# Engineering a nanobody against an ArsR family regulator

A surface that mixes hydrophobic and polar groups poses a double problem: a binder must cover the nonpolar side chains while supplying partners for any polar groups it takes away from water. The largely helical site considered here, on an ArsR family transcriptional regulator from a Candidatus Woesearchaeota archaeon, sets leucine, valine and tyrosine beside glutamate and lysine.

Target sequence: MSKISEEKITKIKEEILSVLYEKSPKALFTKNIADLVIRDITFTQKLLLELEKKNLVSQVSKNSKGQDYLARKRWKLNPKVYSTYQKLV

Starting nanobody (VHH) sequence: QVQLQESGGGLVEAGGSLRLSCLGSGLISSIKGMGWFRQAPGKEREFVASIRRSDGSTNYADSVKGRFTISRDNAKNTVYLQMSSLKPEDTAVYYCAGPYRIAQIVWGQGTQVTVSS

All structures and binding effects are model predictions, which experiments might contradict. Numbering runs sequentially along each chain, without an antibody scheme. Each design is made from, and compared with, the best so far, called the baseline. Target residues are labelled as such; all others belong to the binder.

## 1. Gly98Val/Ala103Lys

In CDR3, Gly98 grazes target Leu88, and Ala103 rests against target Leu77. With both mutations, the complex is predicted to be less stable. Lys103 lies against target Leu17, Tyr21 and Tyr85, but Arg101 loses its backbone hydrogen bond to that last tyrosine. Neither mutation can be blamed individually.

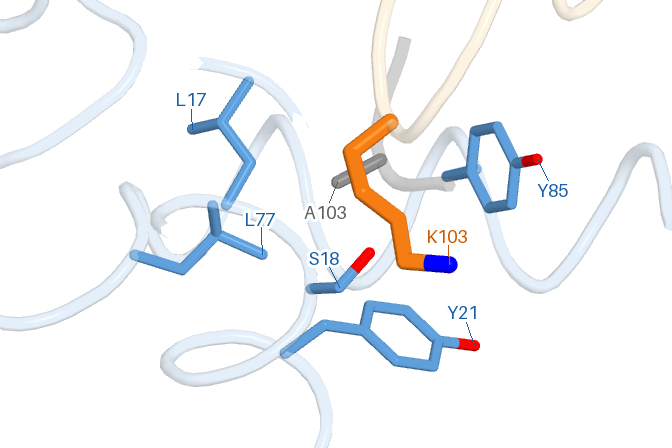
Ala103Lys, with the old side chain gray, the new one orange, and target Leu17, Ser18, Tyr21, Leu77 and Tyr85 blue. Throughout, dashed lines are the polar contacts of just the one model drawn; some don't hold up in repeat predictions, and the text doesn't count them.

## 2. Pro99Ala

Pro99 in CDR3 contacts target Tyr85, Leu88 and Val89. Alanine is predicted to give tighter binding than the baseline. It keeps the first two contacts, and Ser50 in CDR2 now meets target Leu88. Removing the rigid ring may let the binder settle around this leucine. The mutation is carried forward.

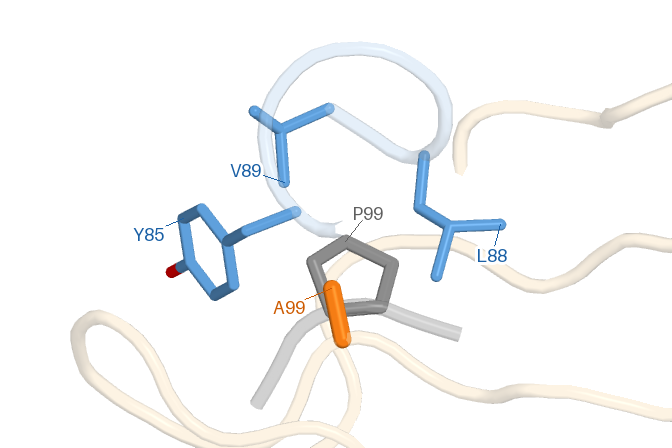
Pro99Ala beside target Tyr85, Leu88 and Val89.

## 3. Gly98Asn

Gly98, at the fringe of target Leu88, now changes alone. If tested, this design is expected to fall behind the baseline. Asparagine makes the same marginal contact, so the interface offers no explanation; perhaps the loop needs glycine's backbone freedom.

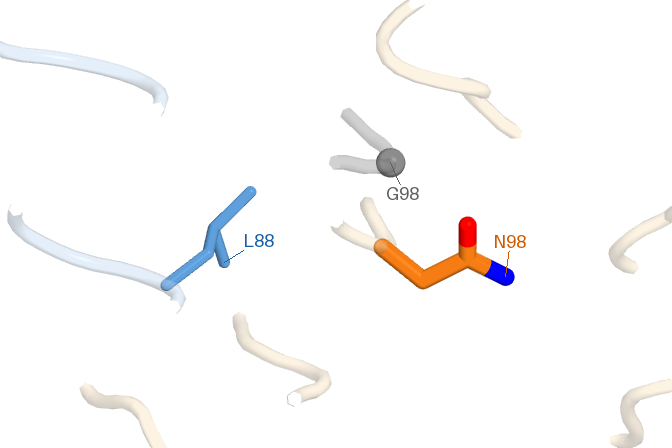
Gly98Asn near target Leu88.

## 4. Gly35Lys

Here lysine replaces Gly35, a CDR1 residue that only brushes target Leu88. Predicted binding is greatly diminished, and no reliable pose emerges. A long, charged side chain may find no room beside the leucine.

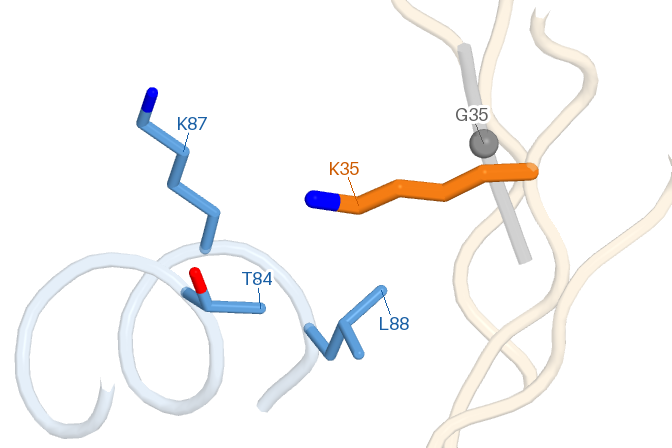
Gly35Lys with target Thr84, Lys87 and Leu88.

## 5. Ile102Tyr

Ile102 in CDR3 sits against target Ser18. The computed effect of tyrosine is a loss of binding. Tyr102 keeps that contact and reaches target Glu14, while Tyr100 gains a backbone hydrogen bond to target Tyr85. These additions leave the loss unexplained: more contact need not mean a better fit.

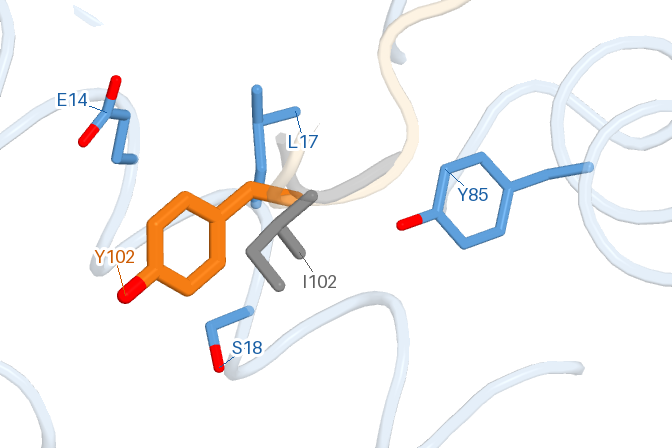
Ile102Tyr with target Glu14, Leu17, Ser18 and Tyr85.

## 6. Ala103Gln

In this baseline, Ala103 touches target Tyr21 and Leu77. Once the binder acquires glutamine there, the complex is predicted to be much more stable.

Gln103 lies against target Leu17 and hydrogen-bonds to the backbone of target Thr10. Both its side chain and its backbone bond to target Glu14, as does the backbone of Ile102. In CDR1, Lys32 gains a hydrogen bond to target Tyr85 and contact with target Val89. Meanwhile, Arg101 gives up its salt bridge to target Glu14 and its backbone bond to target Tyr85. The glutamine amide, able to donate and accept hydrogen bonds, appears to anchor a new arrangement that outweighs those losses. This design becomes the baseline.

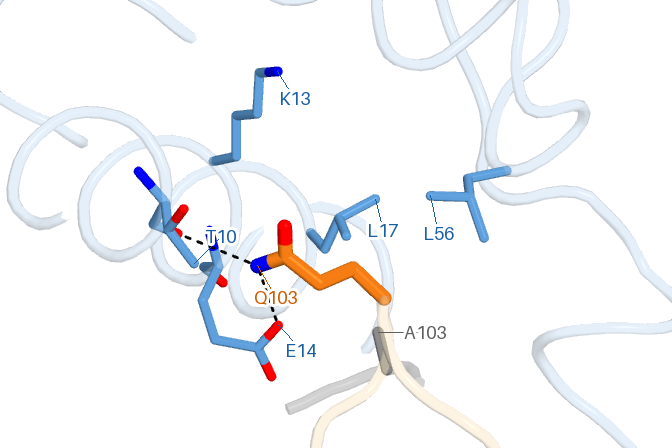
Ala103Gln, with the old binder overlaid on the new pose, beside target Thr10, Lys13, Glu14, Leu17 and Leu56.

## 7. Gly35Ser/Ala99Val

Gly35 scarcely reaches target Leu88, while Ala99 fits against target Tyr85 and Leu88. The double mutant is predicted to bind far more loosely than the baseline. Its pose is uncertain. Crowding around the leucine is plausible, but either enlargement could be responsible.

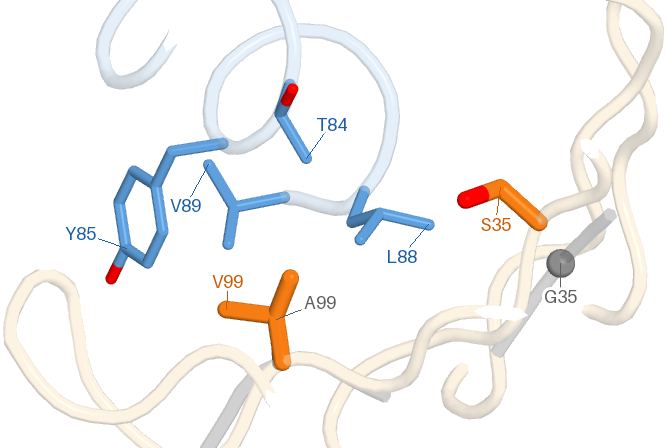
Gly35Ser/Ala99Val with target Thr84, Tyr85, Leu88 and Val89.

## 8. Ile102Leu

Ile102 now contacts target Glu14, Leu17, Ser18, Tyr21, Leu77 and Tyr85. A design carrying its isomer, leucine, is expected to trail the baseline. The backbone hydrogen bond survives, but packing against target Glu14, Ser18 and Leu77 disappears. Moving the branch point seems to spoil the fit in this loop.

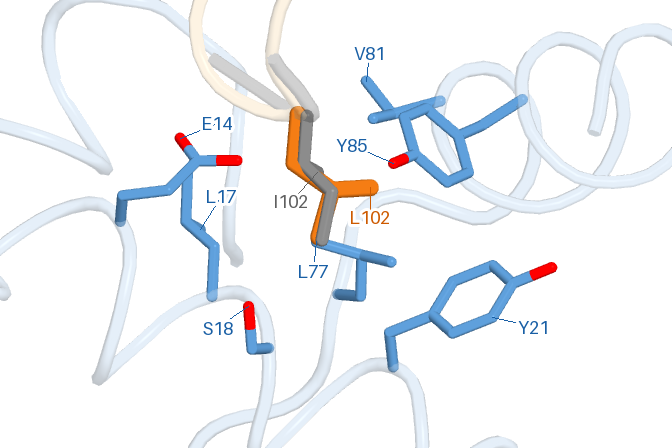
Ile102Leu among target Glu14, Leu17, Ser18, Tyr21, Leu77 and Tyr85.

## 9. Ile105Tyr

This design places tyrosine at Ile105, a CDR3 residue resting on target Thr84 and Tyr85. Modelled binding is sharply diminished. Tyr105 adds contact with target Leu88 and the Arg101 salt bridge returns, but the hydrogen bonds from Lys32 to target Tyr85 and from Ile102 to target Glu14 are lost. The bulky ring probably displaces the binder.

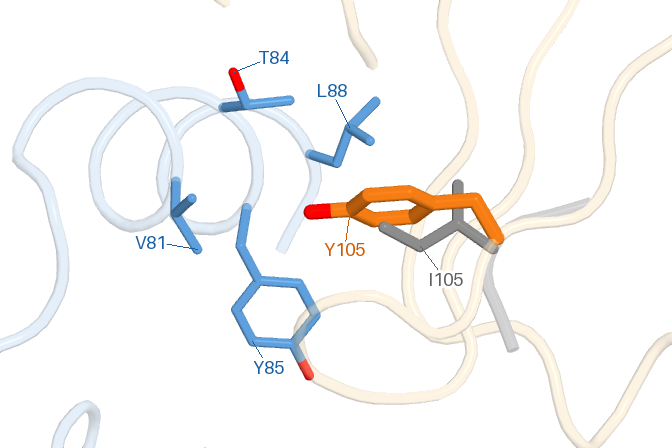
Ile105Tyr, with the old binder overlaid on the new pose, beside target Val81, Thr84, Tyr85 and Leu88.

## 10. Lys32Phe

Lys32 hydrogen-bonds to target Tyr85 and leans on target Val89. The predicted outcome of phenylalanine is a large loss of binding. The ring cannot make that bond and hardly reaches either residue. Ile102 loses its hold on target Glu14, and framework Glu44 its salt bridge to target Lys80, although Arg101 regains its earlier bonds. Lysine may therefore help set the whole pose.

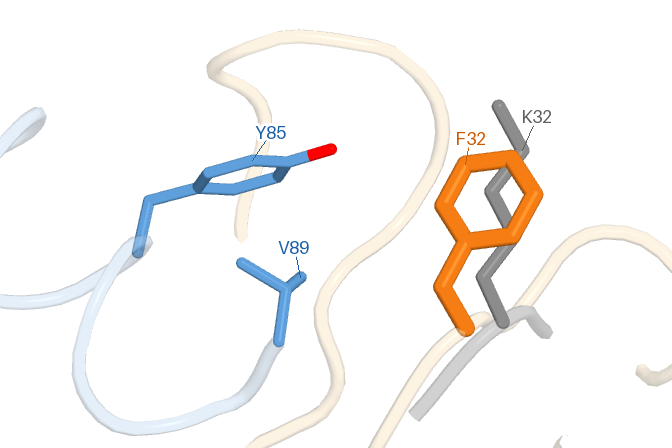
Lys32Phe beside target Tyr85 and Val89.

## 11. Ile51Val

Ile51 in CDR2 has almost no contact with target Leu88. With valine there, the complex is predicted to be about as stable as before. Valine is equally peripheral, which probably explains the tolerance. The baseline keeps isoleucine.

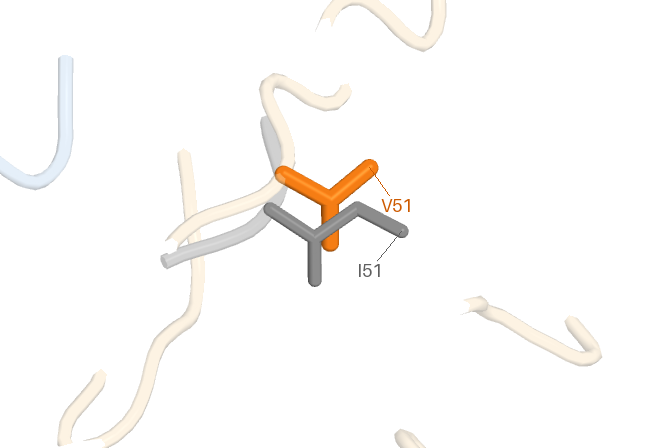
Ile51Val, with no target residue near enough to be drawn.

## 12. Arg52Leu

Arg52 in CDR2 touches target Val89 and hydrogen-bonds to its backbone. In predicted binding, the leucine design is roughly indistinguishable from the baseline. Leu52 keeps the packing without the bond, suggesting that this bond contributes little. Arginine is retained.

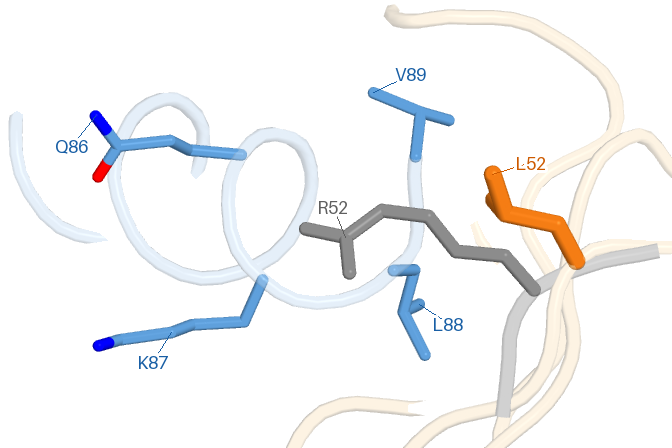
Arg52Leu with target Gln86, Lys87, Leu88 and Val89.

## 13. Gln103Met

Gln103 bonds to target Thr10 and Glu14 and contacts target Leu17. If methionine is tested, it is expected to come out behind the baseline. Met103 settles against target Leu17, Tyr21, Leu77, Val81 and Tyr82, while the hydrogen bonds from binder positions 32, 102 and 103 vanish. Nonpolar packing and a restored Arg101 salt bridge apparently cannot replace them.

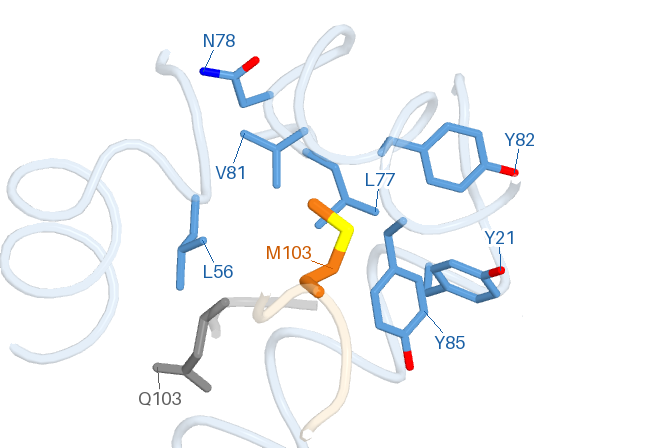
Gln103Met, with the old binder overlaid on the new pose, among target Tyr21, Leu77, Val81 and Tyr82.

## 14. Arg101Ser/Ile102Leu

Two neighbours change here: Arg101, lying against target Thr10 and Glu14, and Ile102, whose contacts include target Glu14, Leu17, Tyr21 and Tyr85. Predicted binding is enhanced. Ser101 makes little contact, Leu102 behaves as in design 8, and Gln103 gains packing against target Lys13 and Leu56.

Because Ile102Leu alone is unfavorable on the same baseline, serine makes the difference when leucine is present, perhaps by giving Gln103 room to seat more closely. Its effect beside isoleucine is unknown. Both mutations enter the baseline.

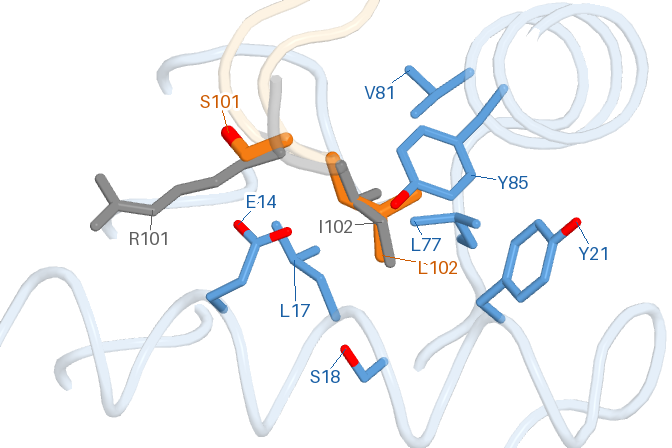
Arg101Ser/Ile102Leu with target Glu14, Leu17, Tyr21 and Tyr85.

## 15. Gly35Arg

Gly35 still lies just within reach of target Leu88. The computed result of arginine is a severe loss of binding, with no dependable pose. As with lysine, a lack of space is the likely cause.

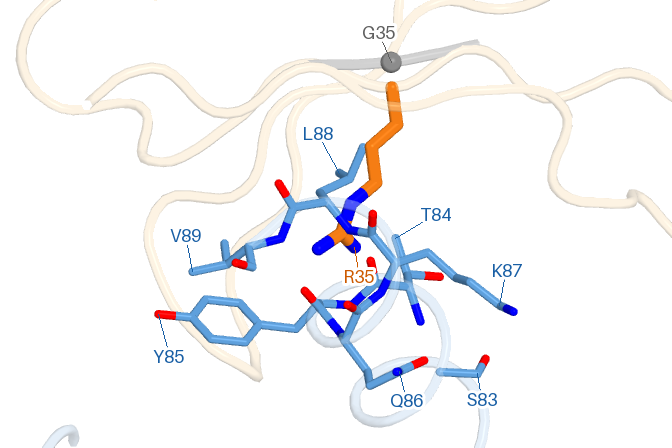
Gly35Arg, overlaid on the earlier design's pose, beside target Ser83 through Val89.

## 16. Ser101Ala

Ser101 only skims target Glu14 and Tyr85. With alanine in its place, the complex is predicted to be much less stable. Ala101 is also marginal, but Leu102 loses its backbone bond to target Glu14, Gln103 its bond to target Thr10, and Lys32 its contact with target Val89. Serine and arginine both permit these interactions, so a polar side chain may help shape the loop.

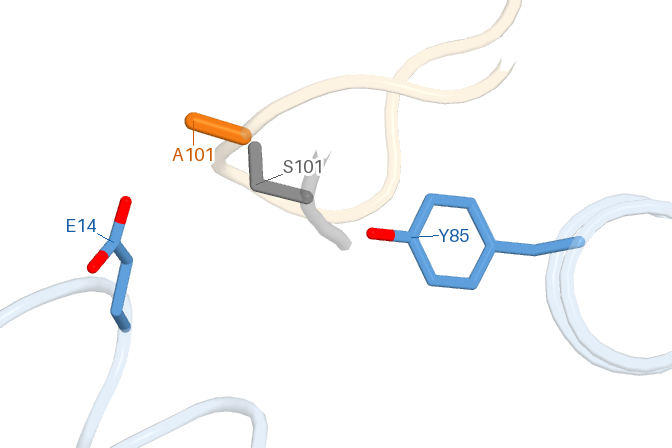
Ser101Ala near target Glu14 and Tyr85.

## 17. Met34Glu/Gln103Met

Met34 in CDR1 grazes target Leu88, while Gln103 bonds to target Thr10 and Glu14. The pair of mutations is predicted to loosen binding relative to the baseline. Glu34 remains peripheral. Met103 occupies glutamine's site without its hydrogen bonds, and Leu102 loses its bond to target Glu14. This echoes design 13, although Met34Glu may also contribute.

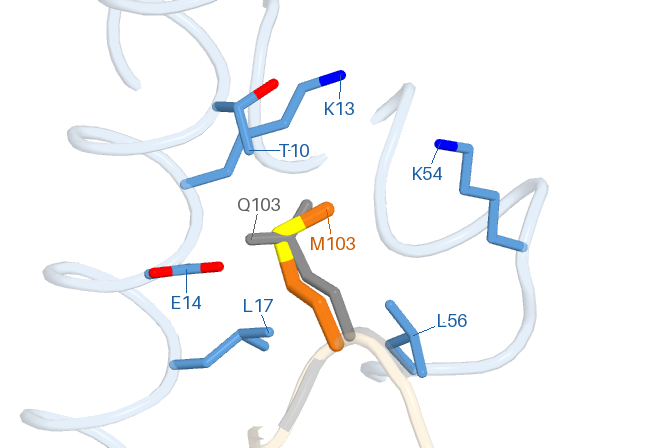
Gln103Met among target Thr10, Lys13, Glu14, Leu17 and Leu56.

## What the target asks of a binder

The best design overall is design 14, carrying Pro99Ala/Arg101Ser/Ile102Leu/Ala103Gln. It is predicted to bind far better than the starting nanobody, with a confidently modelled interface.

Final sequence: QVQLQESGGGLVEAGGSLRLSCLGSGLISSIKGMGWFRQAPGKEREFVASIRRSDGSTNYADSVKGRFTISRDNAKNTVYLQMSSLKPEDTAVYYCAGAYSLQQIVWGQGTQVTVSS

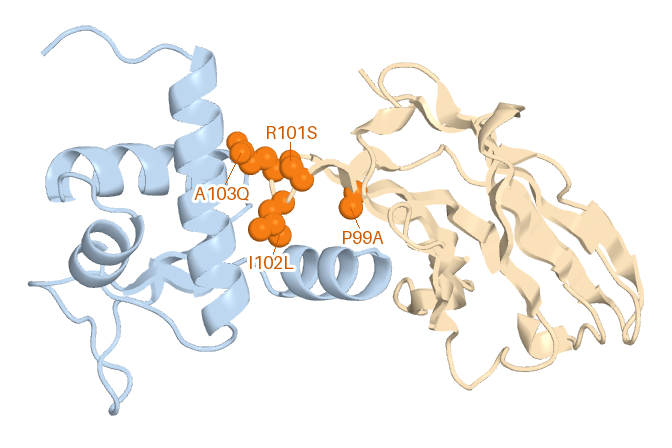
The final complex, with the target pale blue, the binder pale orange, and side chains that differ from the start as orange spheres.

The predictions favor a polar anchor beside hydrophobic packing. Glutamine at binder position 103 bonds to target Thr10 and Glu14. A branched aliphatic residue at 102 covers target Leu17, Tyr21 and Tyr85 and offers its backbone to the same glutamate; leucine is favored when paired with Ser101. Lys32 supplies a hydrogen bond to target Tyr85.

Around target Thr84, Lys87 and Leu88, the favored binder keeps Gly35 and Ala99 small, while Phe37, Phe47, Ser50, Ile105 and Trp107 provide the surrounding contacts. Gly98 is best left alone, whereas positions 51 and 52 tolerate the aliphatic replacements tried.

The predictions discourage long, charged residues at 35, aromatic rings at 32, 102 or 105, alanine at 101 and methionine at 103. Above all, they favor preserving CDR3's hydrogen bonds to target Thr10 and Glu14 over trading them for extra packing or a salt bridge.